Mutating a minibinder against a bacterial Crp/Fnr family transcriptional regulator

The target, a Crp/Fnr family transcriptional regulator, has this sequence: MPDGKRLRSLFHSLSESRQQALLDFAEFLAGKESADRAVAPPAEPLPIPRPAQENVVKAIQRLMQTYPMLDRNRIFHEASGQMTRHLVHGVAAAEAIDELERIFARQYQQHLESLTKDIEAS

The starting binder, 70 residues long, has this one: GPSPEEERRRRRIRRLAREFWERYGRTLREKMGFEPDQFIREFFENAVKYPGMSAEERLEELAEWVRMLQ

Predicted starting complex, target first:
Amino acid sequence: MPDGKRLRSLFHSLSESRQQALLDFAEFLAGKESADRAVAPPAEPLPIPRPAQENVVKAIQRLMQTYPMLDRNRIFHEASGQMTRHLVHGVAAAEAIDELERIFARQYQQHLESLTKDIEAS
Amino acid sequence: GPSPEEERRRRRIRRLAREFWERYGRTLREKMGFEPDQFIREFFENAVKYPGMSAEERLEELAEWVRMLQ
Repeated sequence: MPDGKRLRSLFHSLSESRQQALLDFAEFLAGKESADRAVAPPAEPLPIPRPAQENVVKAIQRLMQTYPMLDRNRIFHEASGQMTRHLVHGVAAAEAIDELERIFARQYQQHLESLTKDIEAS
Repeated sequence: GPSPEEERRRRRIRRLAREFWERYGRTLREKMGFEPDQFIREFFENAVKYPGMSAEERLEELAEWVRMLQ
């Protein structure tokens, strides 16, 4: 059994803002457990607003929550490309995030097109 | 040539890139497609060219991403 006493101790040692971040991540993971039990993810993107300031990692996390129906392996591949552009090749965070927004939207449109083709073929 | 301060900065950037590879190189290769000399060279060249975000800041965020990939 995972060590809940250790988790509780660590939580209480954190500042309030970091306690909230831990809870947000725990809620994200719990949502993944529920999705694993569910037959299908939501059909439409969730309406999560883009914050005024975020780094590229946070943007990827937000976009993954926005588009839970998309293939995780393909998303990680595309996201790693933008992380490389930003952190290794010097592209600005805002530019990388703008490209990620376009990538996720494009993959969602492709997802819809594949569903339409499957319905028409049946 | 570059000033003594800039030479120290460049040596620091190269050292940080090597240390990062020693720690995360398996994931960088397997999940992000890097080879060690390629990563160190590309990171170095761009961190020198674009000093607005420090090498430390770049590697901290990259470490966060690499840990998500593990």

The site is mostly helical. One stretch of the target supplies Asn55 through Met64, and another runs from Phe76 past Ser80 to a hydrophobic patch at Met83, Leu87 and Val88. The binder's third helix lies against both, with Trp65 between them, while its first helix reaches target Ser80 and its second meets target Val88 and His89. All structures, and all calls of stronger, weaker or unchanged binding, are computed rather than measured.

The first mutant changes binder Met32 to Tyr and Glu61 to Ala, and predicted binding is far weaker. Met32, in the first helix, normally rests on target Ser80. Glu61, in the third, lies against target Asn55, Val57 and Leu87 and hydrogen bonds to the backbone of Val56 and Val57. A carboxylate suits the exposed amides at the start of a helix, and alanine cannot replace it. But the mutant has no reliable docked structure, and either mutation could be responsible.

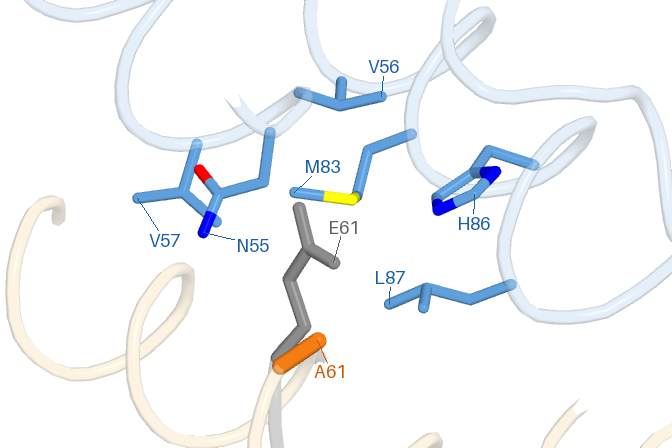
Binder Glu61 to Ala, with the old side chain gray, the new one orange, and target residues including Asn55, Val56 and Val57 blue. In every panel, a dashed line is a polar contact in that particular model; the text goes by what most predictions agree on, which may be fewer bonds.

Changing binder Trp65 to Tyr has a positive predicted effect. Both rings sit among target Ile60, Phe76, Ala79, Ser80 and Met83 and hydrogen bond to Ser80. Tyrosine adds bonds to the backbone of Phe76 and Ser80, and binder Met68 now reaches Phe76 too. The gain could come from the hydroxyl or from the fit of a smaller ring. This becomes the working design.

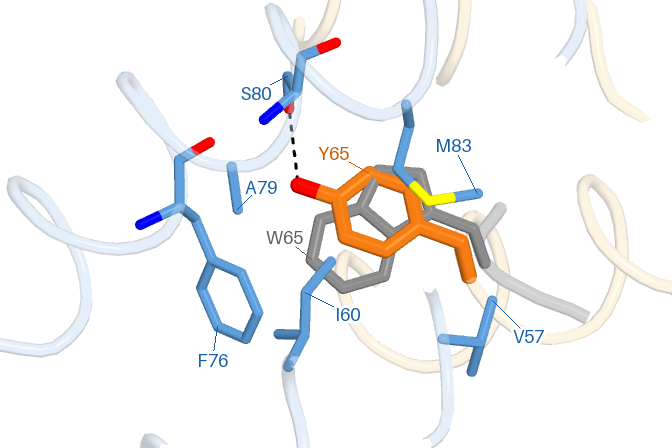
Binder Trp65 to Tyr among target Ile60, Phe76, Ala79, Ser80 and Met83.

With Phe34 to Asp, Glu42 to Ser and Glu61 to Lys, the design is expected to be a much weaker binder. In the starting complex, the loop residue Phe34 covers target Thr84 and Val88, and Glu42 in the second helix hydrogen bonds to target His89. The mutant cannot be placed with confidence. Aspartate puts a charge by a greasy surface and lysine cannot accept the backbone bonds of Glu61, so there are several plausible causes.

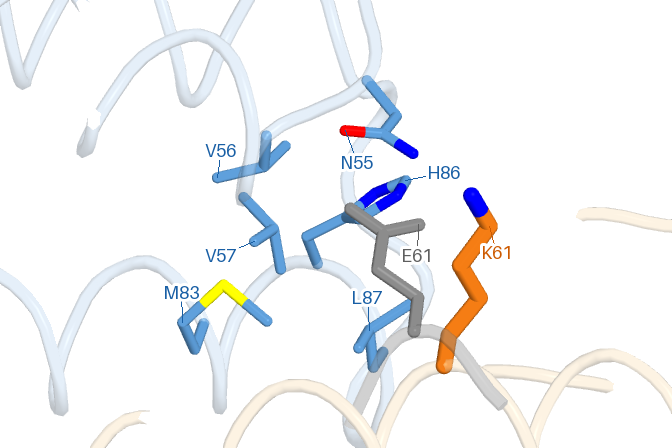
Binder Glu61 to Lys, overlaid on the earlier pose, near target Asn55, Val56 and Val57.

Combining Met32 to Asn, Asn46 to Trp and Met68 to Tyr has a strongly negative predicted effect. Binder Asn46, in the second helix, fits against target Val88 and His89 and bonds to the Val88 backbone, while the methionines touch target Ser80, Gln61 and Phe76. No convincing complex emerges. The two large rings may crowd the interface, though I cannot separate that from the loss of Met32.

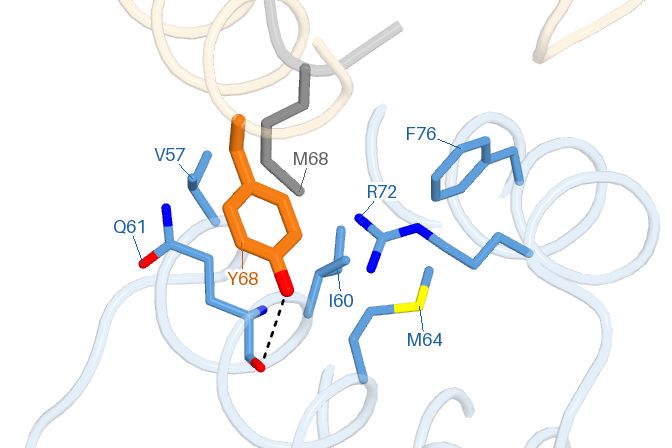
Binder Met68 to Tyr beside target Gln61, Met64, Arg72 and Phe76.

Predicted binding is stronger with Asn46 to Gly and Met68 to Leu. Glycine gives up the asparagine's hydrogen bond and only grazes target Val88, but binder Tyr50, in the following loop, now settles on target His89. Leucine keeps the methionine's contacts with target Gln61 and Phe76. Removing bulk at position 46 may let the loop approach, although the pair does not isolate this. Both mutations are carried forward.

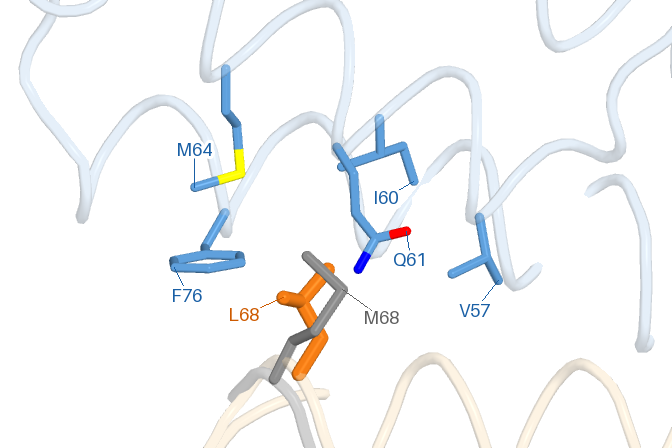
Binder Met68 to Leu beside target Ile60, Gln61, Met64 and Phe76.

The mutant with Arg10 to His, Phe43 to Met and Gly46 to Ala is expected to be a stronger binder. Alanine offers target Val88 a methyl group, and it generally favors a helix more than glycine does. Binder Glu42 also comes against Val88, and Tyr50 gains a hydrogen bond to the backbone of target His89. Position 10, in the first helix, has no lasting target contact, and position 43 only brushes the target before and after. Alanine is my likeliest explanation, but all three enter the working design together.

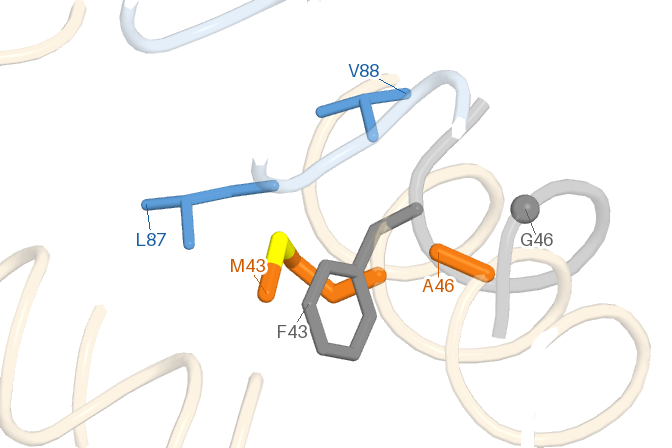
Binder Gly46 to Ala and Phe43 to Met beside target Leu87 and Val88.

For Lys31 to Met, Met43 to Phe and Glu64 to Asp, the predicted effect is negative. Binder Glu64, in the third helix, forms a salt bridge with target Lys58; aspartate, one carbon shorter, still touches Val57 but loses the bridge. The bond from binder Tyr50 to His89 and the packing of Glu42 against Val88 also disappear. New contacts, from binder Met31 to Ser80, Phe34 to Thr84 and Val88, and Glu42 to His89, apparently do not compensate.

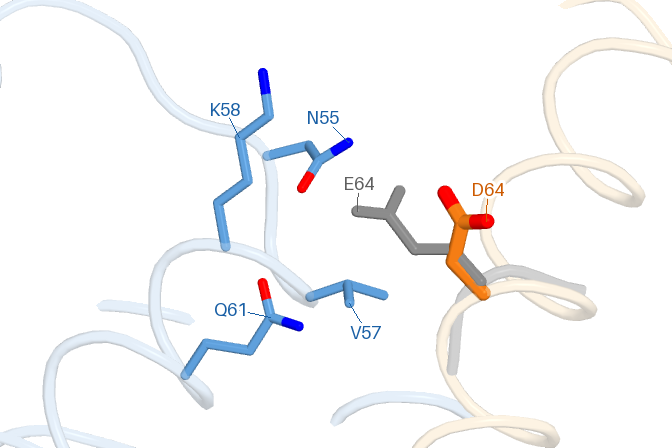
Binder Glu64 to Asp near target Asn55, Val57, Lys58 and Gln61.

Changing Tyr65 to Phe leaves predicted binding about the same. The ring keeps its packing against target Val57, Ile60, Ala79, Ser80 and Met83 while losing the hydrogen bonds to Phe76 and Ser80. This suggests that tyrosine's advantage over tryptophan owes more to ring shape than to the hydroxyl. The working design keeps tyrosine.

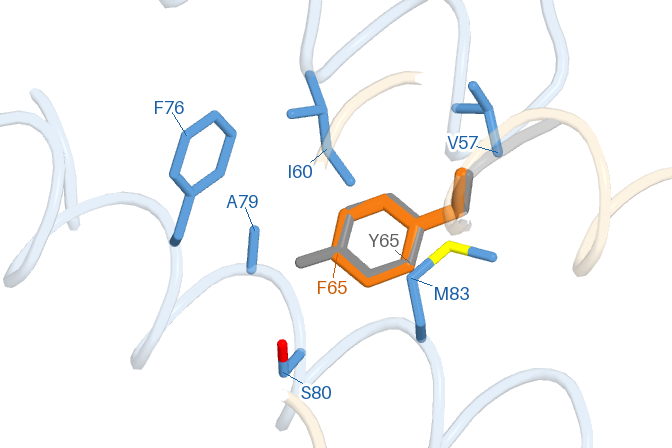
Binder Tyr65 to Phe among target Ile60, Phe76, Ser80 and Met83.

Pairing Ala46 to Gly with Leu68 to Ala makes predicted binding much weaker. These mutations trim side chains that meet target Val88 in one place and Gln61 and Phe76 in another, and the binder finds no dependable position. An earlier working design tolerates glycine at 46, so I suspect mainly that alanine is too short at 68.

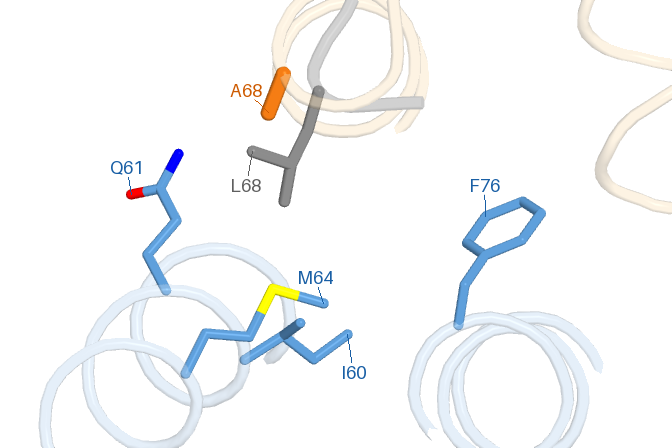
Binder Leu68 to Ala near target Ile60, Gln61, Met64 and Phe76.

Together, Ala46 to Phe, Glu64 to Val and Tyr65 to Met have a large negative predicted effect. There is no trustworthy complex to inspect. Chemically, phenylalanine adds bulk where a methyl meets target Val88, valine cannot pair with target Lys58, and methionine replaces the flat ring between target Ile60 and Met83 with a flexible chain. Any of these could contribute.

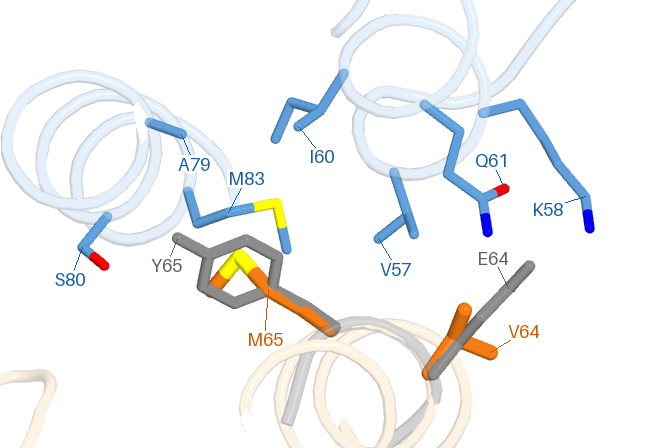
Binder Tyr65 to Met and Glu64 to Val, overlaid on the earlier pose, near target Lys58, Ile60, Ser80 and Met83.

The predicted effect of Glu42 to Met is roughly neutral. Either side chain leans on target Val88, so that contact seems not to need a charge. Binder Glu64 picks up a hydrogen bond to target Asn55 without evident benefit, and Glu42 stays.

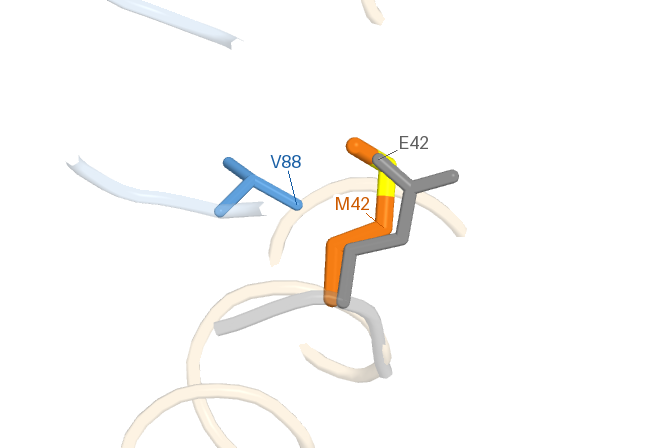
Binder Glu42 to Met beside target Val88.

With Met32 to Gln and Ala46 to Tyr, the mutant is expected to be a far weaker binder. Glutamine makes the side chain at target Ser80 more polar, tyrosine demands room beside target Val88, and the docking becomes uncertain. Tryptophan, phenylalanine and tyrosine at binder position 46 all accompany large losses. That fits a tight space, although each comes with other mutations.

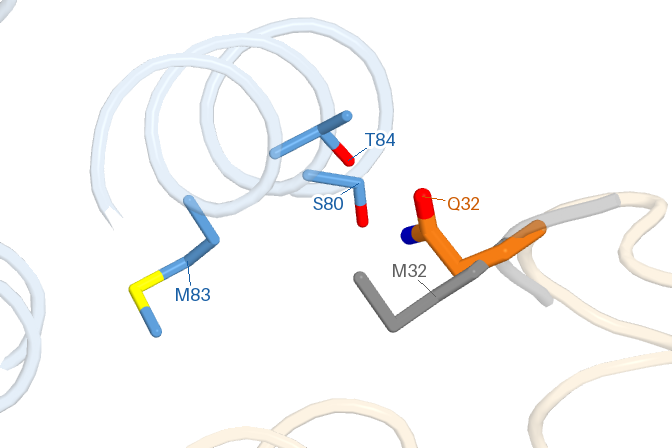
Binder Met32 to Gln, overlaid on the earlier pose, near target Ser80, Met83 and Thr84.

Returning Leu68 to Met makes little difference to predicted binding. Both aliphatic side chains cover target Gln61 and Phe76. This points to position 46 as the source of the earlier gain from Asn46 to Gly with Met68 to Leu, though the surrounding sequence now differs. Leucine is retained.

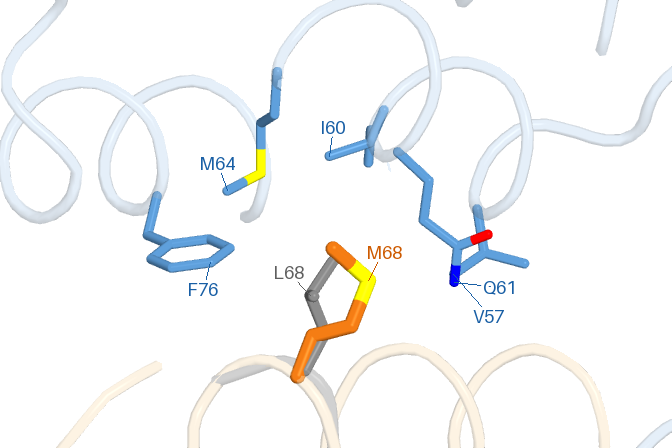
Binder Leu68 to Met, with the old binder overlaid on the new pose, near target Gln61, Met64 and Phe76.

With Leu62 to Trp, predicted binding is essentially unchanged. Leucine, in the third helix, touches target Leu87; tryptophan reaches Met83 as well, and binder Glu64 gains a bond to target Asn55. There seems to be room for a large ring here, but the extra contacts bring no clear advantage, and Leu62 stays.

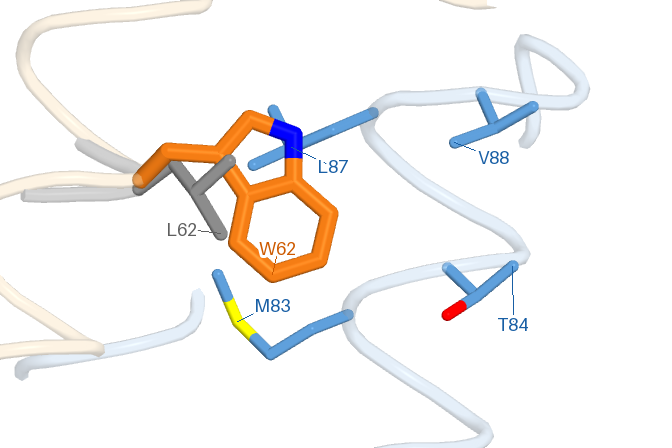
Binder Leu62 to Trp beside target Met83, Thr84, Leu87 and Val88.

Changing Gln38 to Glu has no appreciable predicted effect. Neither residue at this position in the second helix makes a persistent target contact, which probably explains why the added charge is tolerated. The mutation is not kept.

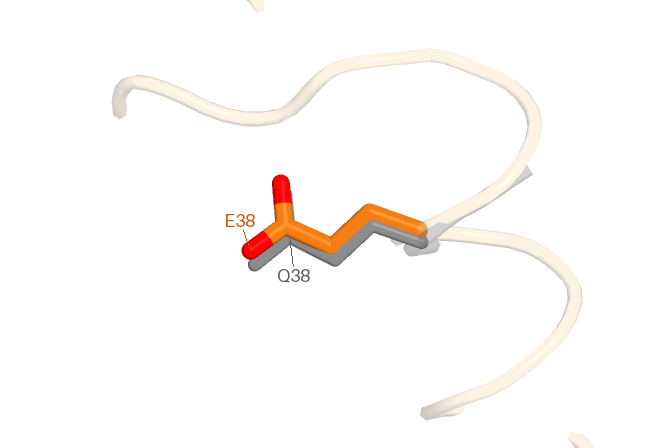
Binder Gln38 to Glu, with no target residue close enough to be drawn.

For Leu68 to Phe with Leu69 to Glu, predicted binding is weaker. Phenylalanine keeps the contacts with target Gln61 and Phe76 and adds Met64, while glutamate, near the end of the third helix, still lies against Phe76. The contacts alone do not explain the loss. A carboxylate may be poorly solvated against that aromatic ring, or the rigid phenylalanine may fit less well. Neither mutation is kept.

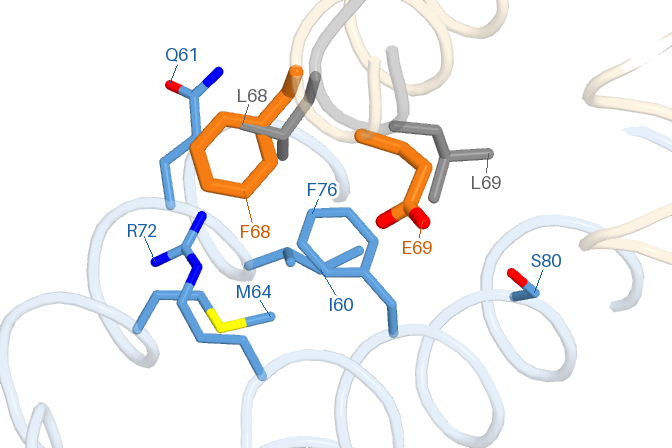
Binder Leu68 to Phe and Leu69 to Glu near target Gln61, Met64, Arg72 and Phe76.

The best design carries Arg10 to His, Phe43 to Met, Asn46 to Ala, Trp65 to Tyr and Met68 to Leu. Its interface is modelled with confidence, and it is expected to be a far stronger binder than the starting design.

Its sequence is: GPSPEEERRHRRIRRLAREFWERYGRTLREKMGFEPDQFIREMFEAAVKYPGMSAEERLEELAEYVRLLQ

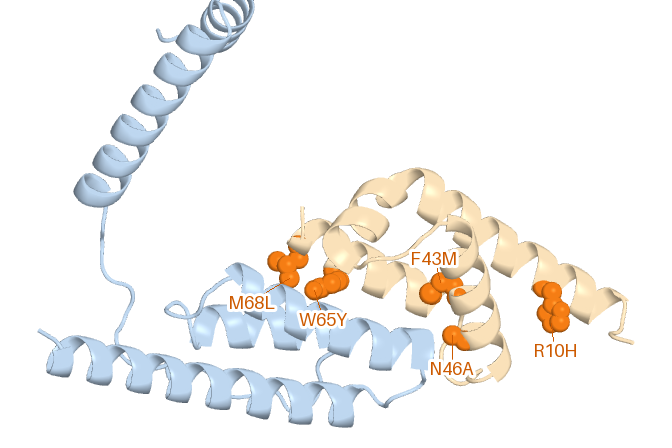
The whole final complex, with the target pale blue, the binder pale orange, and side chains that differ from the start as orange spheres.

The predictions favor an interface carried by the binder's third helix. Position 65 does best with a single aromatic ring, tyrosine or phenylalanine, between target Ile60, Ser80 and Met83. Around it, the favored designs keep Glu61 at the backbone of target Val56 and Val57, Glu64 within reach of target Lys58, and leucine or methionine at 68 alongside Leu69 over target Phe76. Target Leu87 is covered by binder Met53, Arg58 and a hydrophobic residue at 62, where leucine and tryptophan serve about equally.

Elsewhere, the predictions favor a small residue at binder position 46, alanine in the best design, against target Val88, with Tyr50 reaching target His89 and Met32 resting on target Ser80. They argue against aromatic bulk at 46, replacing Met32 or either Glu61 or Glu64, cutting 68 back to alanine, and putting a charge at 69. Each of those cautions is inferred from mutants carrying more than one mutation.